The target here is the RNA-binding protein KhpA from Actinomycetota, and the sequence used may be one domain of it. KhpA is a small KH-domain protein, a family that grips RNA with the help of a short glycine-rich loop.

Target sequence: MAEAPAGEADGGQGLVAATLTYIAKALVEHPDDVEVSTSPGDGATTVFRLQVNNEDMGRVIGRHGRTARAIRQVTRAAAAKAGVSVYIEIVG

The binder is a nanobody, a single antibody domain that reaches its target mostly through three loops, CDR1 to CDR3. Residues are numbered sequentially along each chain as shown, not by an antibody scheme.

Starting design: EVQLVESGGGLVQAGGSLRLFCAASGFTVSDYIMAWLRQAPGKRREWVALIMDDGDTHYADSVKDRFTISRDNAKNTVSLQMNSLKPEDTAIYFCARVDGDRVTLWGQGTQVTVSS

The two are predicted to dock like this:
Amino acid sequence: MAEAPAGEADGGQGLVAATLTYIAKALVEHPDDVEVSTSPGDGATTVFRLQVNNEDMGRVIGRHGRTARAIRQVTRAAAAKAGVSVYIEIVG
Amino acid sequence: EVQLVESGGGLVQAGGSLRLFCAASGFTVSDYIMAWLRQAPGKRREWVALIMDDGDTHYADSVKDRFTISRDNAKNTVSLQMNSLKPEDTAIYFCARVDGDRVTLWGQGTQVTVSS
Repeated sequence: MAEAPAGEADGGQGLVAATLTYIAKALVEHPDDVEVSTSPGDGATTVFRLQVNNEDMGRVIGRHGRTARAIRQVTRAAAAKAGVSVYIEIVG
Repeated sequence: EVQLVESGGGLVQAGGSLRLFCAASGFTVSDYIMAWLRQAPGKRREWVALIMDDGDTHYADSVKDRFTISRDNAKNTVSLQMNSLKPEDTAIYFCARVDGDRVTLWGQGTQVTVSS
């Protein structure tokens, strides 16, 4: 069986970033402005920063904040599968 | 009557701090998404910060780590603490009640001017 050499942390963070990027691009009016970056958080947590066009902030938040909560829940599920502790930060 | 009234604006030197206040009447701020938006001369109105009904906050990239939105449920107010102010922050700042990408109620605005 061939094993992919995608390092545990690198491959795990890649899955989280890809999930977040995919979801955000599907929701916004300006998908080319979607950027995801990472930085160290508290302890072993990685901060995933979702940047969107300012005009899209309301769209990413959604009515009653439901869209932002759904984004965070799906992304955290991907993080749990990848064994990565994450914090998702949405900026516009 | 349902309304939002902003206060706390003024003139401040670059690097300074200012705290804006937004008093709501006719509804409870913690039941809604509340926001600050701003409009500089000749520019479109932009989102600055949002606070969701559960307390989560979101910021424009240009103000992240310098501005803090907060809410005082007992006083039914929303605040914006603005630190490390830059001339680019000069604008009229509006308090808003929000549902998704729609503003359902605007305040009149308060002017913030940051001099170099």

Structures and outcomes alike are computed: every effect on binding is an estimate from modeled complexes, and none has been tested at the bench.

In its modeled pose, the starting design covers the target's loop Gly62 to Gly65, the helix residues on either side of it, and the edge of a strand ending at Gly92. From CDR1, Ile33 rests on the target's His64. From CDR2, Met52 lies against Gly65 and Arg69, Asp53 and Asp54 pair with Arg69, Asp56 pairs with Arg72, and His58 sits on Ile61 and Ile90. From CDR3, Asp99 pairs with Arg63 and Asp101 rests on Gly58. The framework adds Trp47 on Asn54 and Met57, plus three charge pairs: Arg44 with Glu55, Asp61 with Arg49, and Lys64 with Glu89. This design is the first reference; whenever a trial is predicted to improve on the reference, its design takes over that role.

Trial 1 makes the change Ile33Leu in CDR1. It likely gives a tighter binder than the reference, and Leu33 is carried forward. Ile33 rests on the target's His64; Leu33 does the same and also reaches Gly65. The two side chains are equally greasy and equal in size, so the difference probably lies in shape, with leucine's branch point set further out.

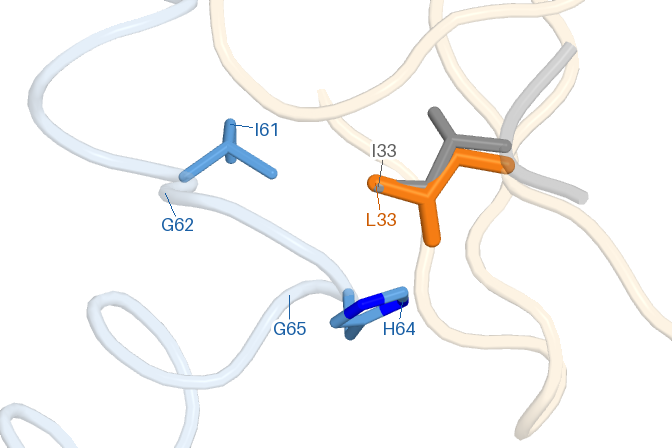
Close-up of Ile33Leu, with the old side chain in gray, the new one in orange, and the target's Ile61, Gly62, His64 and Gly65 in blue. Only one of the repeated predictions is pictured each time, with dashes for its possible hydrogen bonds; only those that persist from model to model count as bonds in the text.

Trial 2 combines Asp56Glu and Tyr59Phe in CDR2 with Asp99Ser in CDR3. Relative to the reference, the three together are predicted to make the interaction with the target weaker, so none is kept. Glu56 still pairs with the target's Arg72, and residue 59 keeps its backbone hydrogen bond to Gly92. The visible loss is at 99, where Asp99 pairs with Arg63 and hydrogen-bonds to the backbone of His64, while Ser99 only grazes Arg63. Leu33 also comes away from His64. Losing a charge partner for Arg63 may contribute, but the trial cannot separate the three changes.

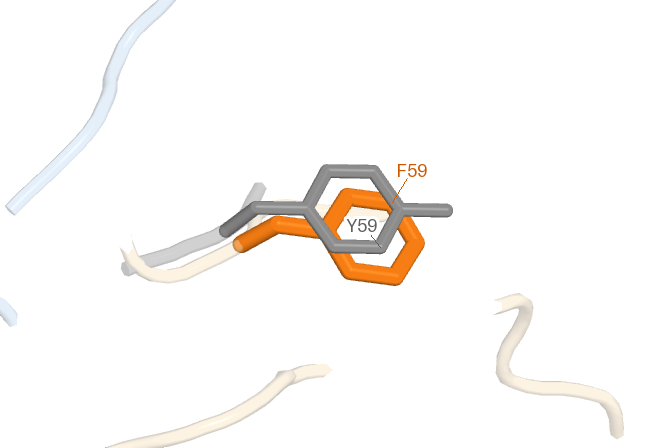
Close-up of Tyr59Phe, where no target residue lies close enough to be drawn.

Trial 3 makes the change Leu33Tyr in CDR1. Flag on this one: possible affinity loss, and a large one by prediction, so Leu33 stays. In the reference, Leu33 nestles against the target's His64 and Gly65. With Tyr33 the model no longer settles on a trustworthy placement, so there are no new contacts to read. Tyrosine is much bulkier than leucine, and the likeliest reading is that this spot has no room for the ring.

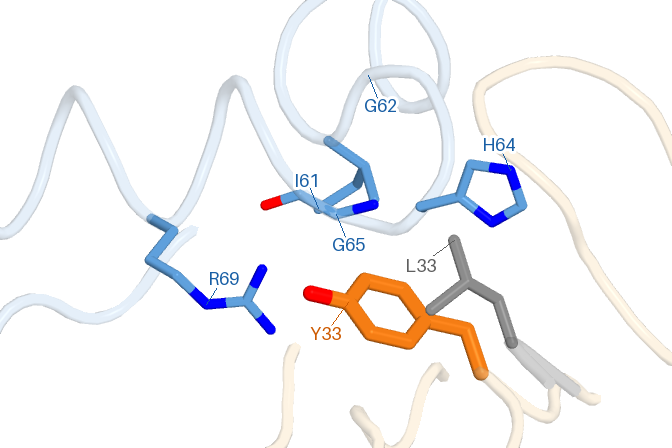
Close-up of Leu33Tyr, with the target's Ile61, Gly62, His64, Gly65 and Arg69.

Trial 4 makes the change Gly100Asp in CDR3. The interface with the target is predicted to bind far worse, and Gly100 stays. Gly100 has no side chain and lightly touches the target's Gly58, Gly62 and Arg63. The variant has no reliable modeled pose. A negative charge near Arg63 ought to be welcome, so charge is a poor explanation; more likely, the loop needs glycine's small size or its flexibility here.

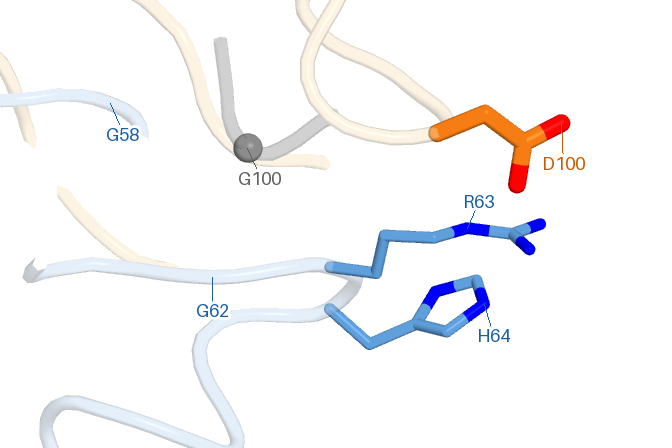
Close-up of Gly100Asp, with the variant laid onto the earlier design's pose, near the target's Gly58, Gly62, Arg63 and His64.

Trial 5 makes the change Leu50Arg in CDR2. It likely gives a much looser binder than the reference, and Leu50 stays. Leu50 makes only light contact with the target's Ile61, and the model of the Arg50 variant is too uncertain to show what replaces it. Arginine is long and charged, and it probably sits badly beside a greasy residue such as Ile61.

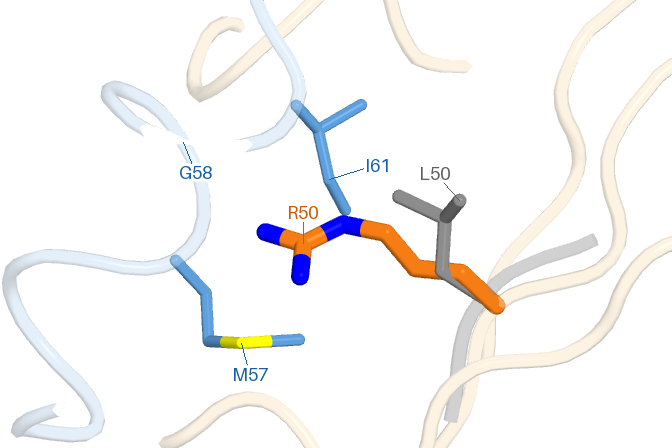
Close-up of Leu50Arg, with the target's Met57, Gly58 and Ile61.

Trial 6 makes the change Met52Tyr in CDR2. Relative to the reference, it is predicted to make the interaction with the target much weaker, and Met52 stays. Met52 is a flexible, greasy side chain lying against the target's Gly65. The complex with Tyr52 cannot be placed with confidence. The broad, rigid ring may simply be too large for the space methionine fills.

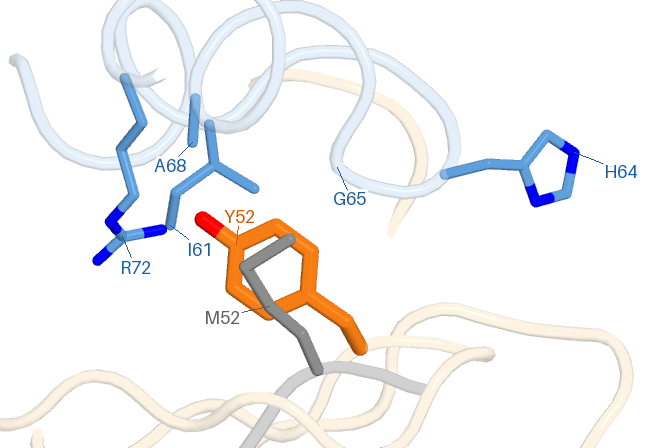
Close-up of Met52Tyr, with the target's Ile61, His64, Gly65, Ala68 and Arg72.

Trial 7 makes the change Asp56Glu in CDR2, on its own this time. Flag on this one: possible no-op for affinity, so the reference keeps Asp56. Asp56 pairs with the target's Arg72; Glu56 keeps that pair and lies more closely along the arginine. Both side chains carry the same negative charge, which probably matters more here than the extra length.

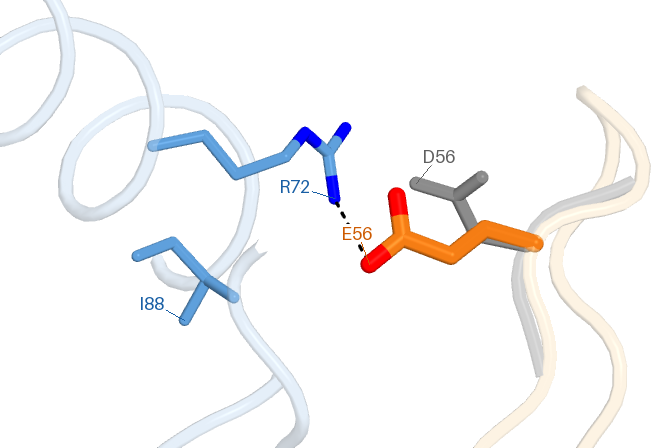
Close-up of Asp56Glu, with the target's Arg72 and Ile88.

Trial 8 combines Met52Leu and His58Tyr in CDR2 with Asp101Glu in CDR3. The interface of this variant is predicted to bind better, and all three changes are carried forward. Leu52 keeps methionine's contact with the target's Gly65. Tyr58 stays on Ile61 and Ile90, as His58 does, and adds a hydrogen bond to Arg72. Glu101 keeps Asp101's contact with Gly58 and gains both packing and a charge pair with Arg59, although it also comes near the like-charged Glu29 of the target. The new contacts at 58 and 101 are plausible sources of the gain, but the credit cannot be divided.

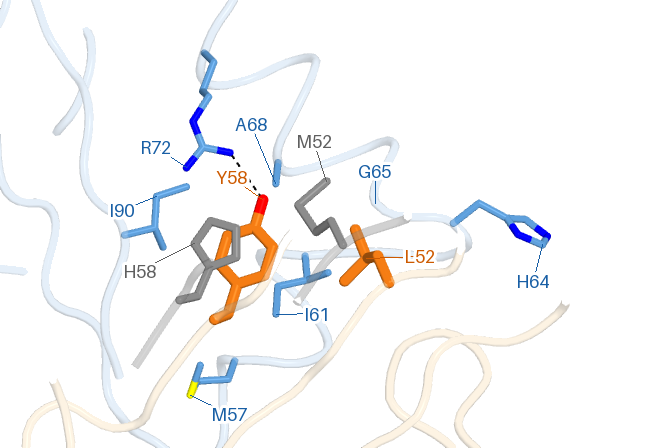
Close-up of Met52Leu and His58Tyr, with the target's Met57, Ile61, His64, Gly65, Ala68, Arg72 and Ile90.

Trial 9 combines Asp53Asn and Tyr59Val in CDR2 with Glu101Tyr in CDR3. It likely gives a much looser binder than the reference, and none of the three is kept. In the reference, Asp53 lightly touches the target's His64, Tyr59 skims Met57, Val91 and Gly92, and Glu101 pairs with Arg59 while resting on Gly58. The variant gives no dependable pose to compare. Removing the negative charge opposite Arg59 may hurt, but the blame could lie with any of the three.

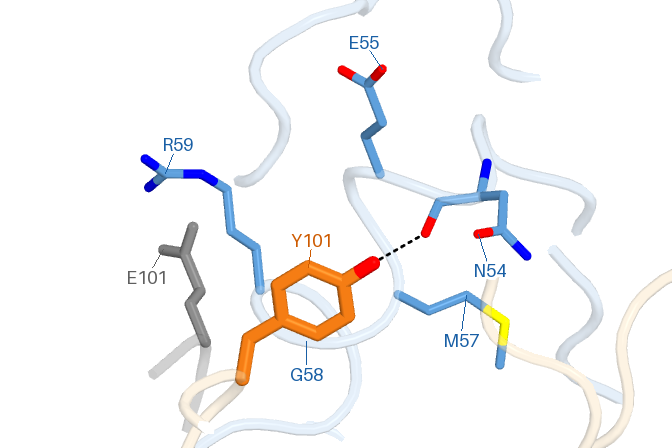
Close-up of Glu101Tyr, with the target's Asn54, Glu55, Met57, Gly58 and Arg59.

Trial 10 makes the change Leu50Val in CDR2. Relative to the reference, it is predicted to make the interaction with the target stronger, and Val50 is carried forward. Val50 stays on the target's Ile61, just as Leu50 does, while the neighboring framework residue Trp47 gains contact with Gly58. Valine is greasy but smaller, which may let the surfaces settle closer together.

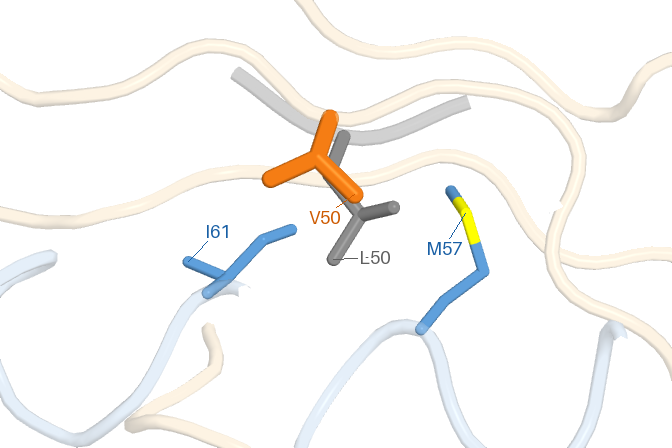
Close-up of Leu50Val, with the target's Met57 and Ile61.

Trial 11 makes the change Gly100Ser in CDR3. Flag on this one: possible affinity loss, again predicted to be large, so Gly100 stays. Ser100 touches only the target's Arg63, where Gly100 also brushes Gly58 and Gly62. Around it, Trp47 leaves Gly58, and Asp99 loses its packing on Arg63 and its hydrogen bond to the backbone of His64. Serine is among the smallest side chains, which suggests that position 100 tolerates very little beyond glycine.

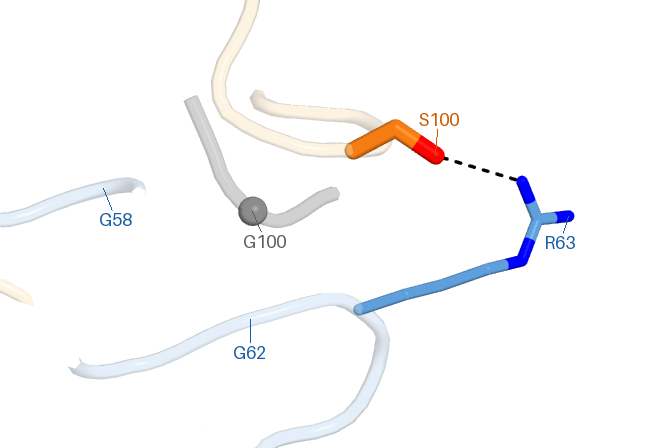
Close-up of Gly100Ser, with the target's Gly58, Gly62 and Arg63.

Trial 12 combines Leu33Pro in CDR1 with Asp54Glu and Tyr58Phe in CDR2. The interface is predicted to bind no differently, and the reference stands. Pro33 still rests on the target's His64, and Glu54 forms a charge pair with Arg69 that Asp54 does not make in the reference. Phe58 keeps Ile61, Ala68 and Ile90 but, lacking a hydroxyl, gives up the hydrogen bond to Arg72. Elsewhere, Leu52 and Asp53 gain contacts with His64, while Trp47, Asp99 and Glu101 each lose one. Gains and losses may cancel, though the contacts do not prove it.

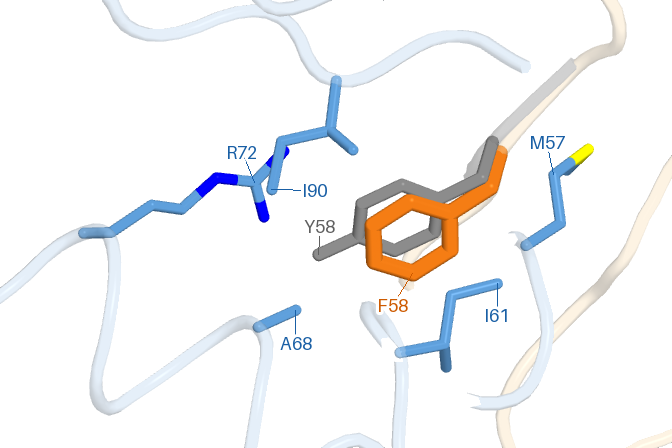
Close-up of Tyr58Phe, with the target's Met57, Ile61, Ala68, Arg72 and Ile90.

Trial 13 combines Val50Leu and Tyr58His in CDR2 with Glu101Asp in CDR3, returning three positions to their starting residues. It likely gives a much looser binder than the reference, and none is kept. Leu50 shifts from the target's Ile61 to Met57. His58 keeps Ile61 and Ile90 but loses Ala68 and the hydrogen bond to Arg72. Asp101 stays on Gly58 but no longer reaches Arg59, perhaps because it is shorter than glutamate. Asp56 does gain a charge pair with Arg72, while Trp47 loses Gly58 and Asp61 loses Val91. The three effects cannot be separated.

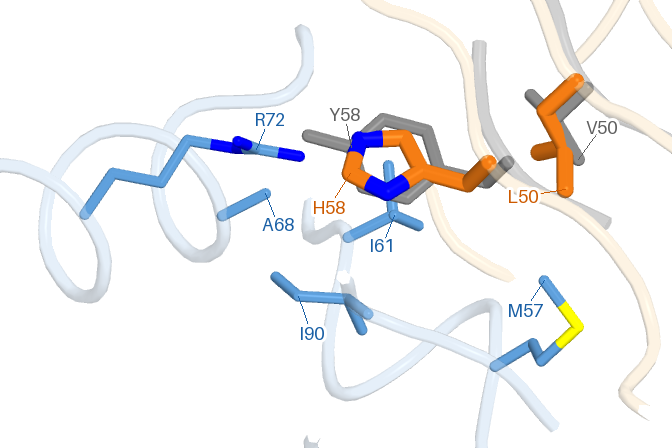
Close-up of Val50Leu and Tyr58His, with the target's Met57, Ile61, Ala68, Arg72 and Ile90.

Trial 14 makes the change Tyr58Glu in CDR2. Relative to the reference, it is predicted to make the interaction with the target much weaker, and Tyr58 stays. Tyr58 covers the target's Ile61, Ala68 and Ile90 and hydrogen-bonds to Arg72. Glu58 trades that hydrogen bond for a charge pair with Arg72, but keeps only Ile61 of the greasy contacts. The charge pair probably does not repay the loss of an aromatic ring on a greasy patch.

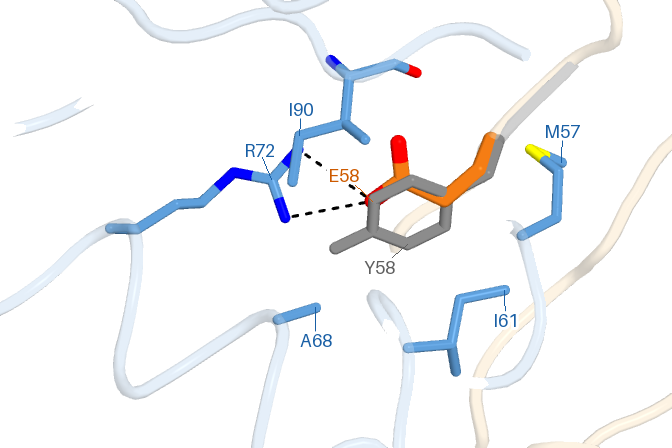
Close-up of Tyr58Glu, with the target's Met57, Ile61, Ala68, Arg72 and Ile90.

Trial 15 makes the change Asp99Arg in CDR3. Flag on this one: possible affinity loss, so Asp99 stays. Asp99 pairs with the target's Arg63 and hydrogen-bonds to the backbone of His64. Arg99 still lies against Arg63, but now two positive charges sit close together, which likely explains the drop. Tyr58 gains contact with Arg72, and Trp47 loses Gly58.

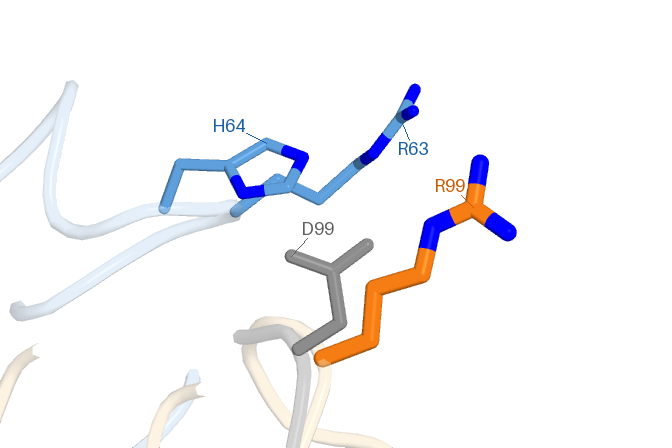
Close-up of Asp99Arg, with the target's Arg63 and His64.

Trial 16 combines Asp54Asn in CDR2 with Gly100Asn and Glu101Tyr in CDR3. The interface is predicted to bind far worse, and none of the three is kept. Asn54 grazes the target's Arg69 much as Asp54 does. Asn100 touches only Arg63, and Tyr101 still covers Gly58 and Arg59 but cannot form the charge pair. Leu52 gains Ile61, while Leu33 loses His64, Trp47 loses Gly58 and Asp99 loses its packing on Arg63. A side chain at 100 is a reasonable suspect given the earlier single changes there, but this trial does not isolate it.

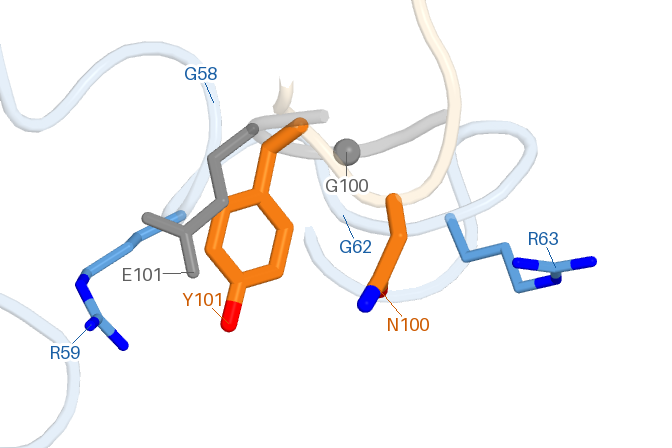
Close-up of Gly100Asn and Glu101Tyr, with the target's Gly58, Arg59, Gly62 and Arg63.

Trial 17 makes the change Leu33Asp in CDR1. It likely gives a tighter binder than the reference, and Asp33 is carried forward. Leu33 only packs against the target's His64, whereas Asp33 hydrogen-bonds to both its side chain and its backbone. Asp53 also gains a hydrogen bond to His64 and packs on it. Leu52 moves from Gly65 to Ile61, and Asp99 gives up its hydrogen bond to the backbone of His64. A small polar, acidic side chain probably suits histidine better than a purely greasy one.

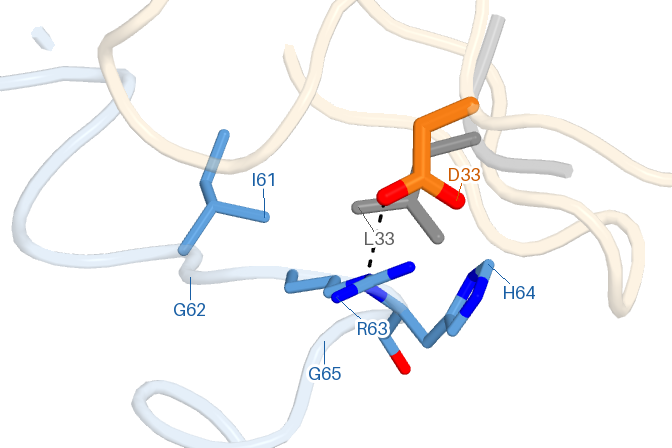
Close-up of Leu33Asp, with the target's Ile61, Gly62, Arg63, His64 and Gly65.

Trial 18 combines Asp33Glu in CDR1, Tyr58Phe in CDR2 and Gly100Asp in CDR3. Relative to the reference, the set is predicted to make the interaction with the target much weaker, and none is kept. Glu33 keeps the hydrogen bond to the backbone of the target's His64 but loses the one to its side chain. Phe58 holds on to Ile61 and Ala68 but loses Ile90 and Arg72. Asp100 pairs with Arg63, and Asp56 pairs with Arg72, yet neither rescues the design. Trp47, Asp53 and Asp99 each lose packing, and the binder's Asp65 comes near the like-charged Glu89. The damage cannot be assigned to one change.

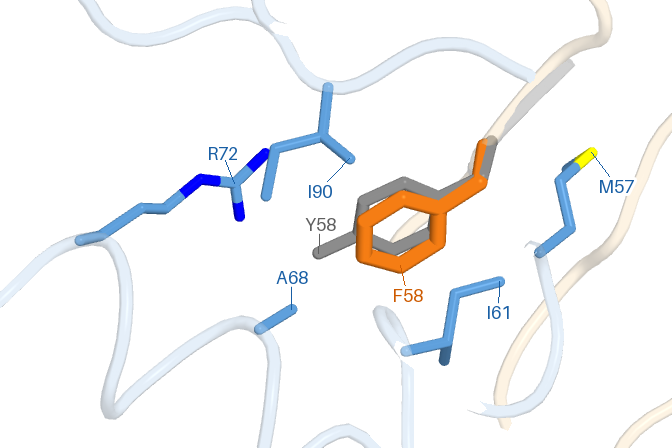
Close-up of Tyr58Phe, with the target's Met57, Ile61, Ala68, Arg72 and Ile90.

Trial 19 makes the change Asp99Ser in CDR3, alone. Flag on this one: possible no-op for affinity, so the reference keeps Asp99. Asp99 packs on the target's Arg63 and pairs with it; Ser99 barely reaches it. The contacts alone do not explain why losing the pair costs so little in the prediction.

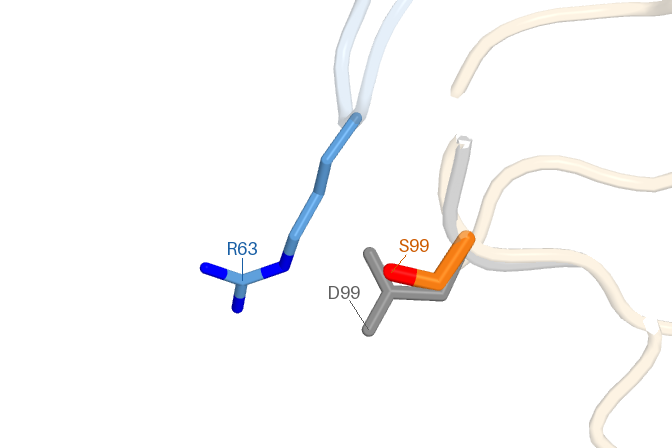
Close-up of Asp99Ser, with the target's Arg63.

The overall best is the design from trial 17, predicted to bind far better than the starting design. It carries five changes: Ile33Asp, Leu50Val, Met52Leu, His58Tyr and Asp101Glu.

Final design: EVQLVESGGGLVQAGGSLRLFCAASGFTVSDYDMAWLRQAPGKRREWVAVILDDGDTYYADSVKDRFTISRDNAKNTVSLQMNSLKPEDTAIYFCARVDGERVTLWGQGTQVTVSS

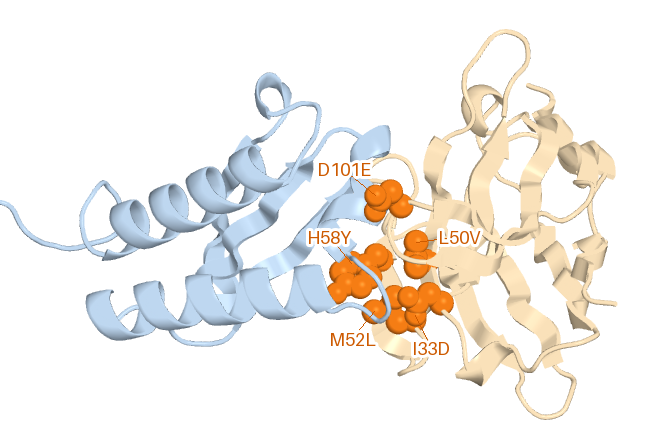
The whole final complex, with the target in pale blue, the binder in pale orange, and the side chains that differ from the start as orange spheres.

Taken together, the predictions favor a binder that meets the target's loop with small or acidic residues and its greasy patch with modest, well-fitted ones. At 33, facing His64, they favor aspartate; leucine is serviceable, and tyrosine fares badly. At 50, beside Ile61, they favor a compact greasy residue, with valine ahead of leucine and arginine a poor choice. At 52, leucine sits in the best design, though it arrives with other changes; tyrosine is best avoided.

At 58, tyrosine can cover Ile61, Ala68 and Ile90 while also reaching Arg72. Glutamate there is predicted to be costly despite its charge pair, and phenylalanine appears only in combinations, so its own effect stays open. At 56, aspartate and glutamate look interchangeable opposite Arg72.

In CDR3, glycine at 100 is the firmest requirement: aspartate and serine each fail there on their own. At 99, opposite Arg63, aspartate and serine come out level in the final setting, while arginine is unfavorable. At 101, glutamate can pair with Arg59, but its benefit is never isolated, nor is the harm from tyrosine or aspartate.

The framework contacts, Trp47 on Asn54, Met57 and Gly58 and the charge pairs of Arg44, Asp61 and Lys64, are never altered, so their value is inferred from the modeled contacts alone. Keeping them is the cautious choice, along with avoiding bulk near the glycine-rich loop and positive charge beside Arg63.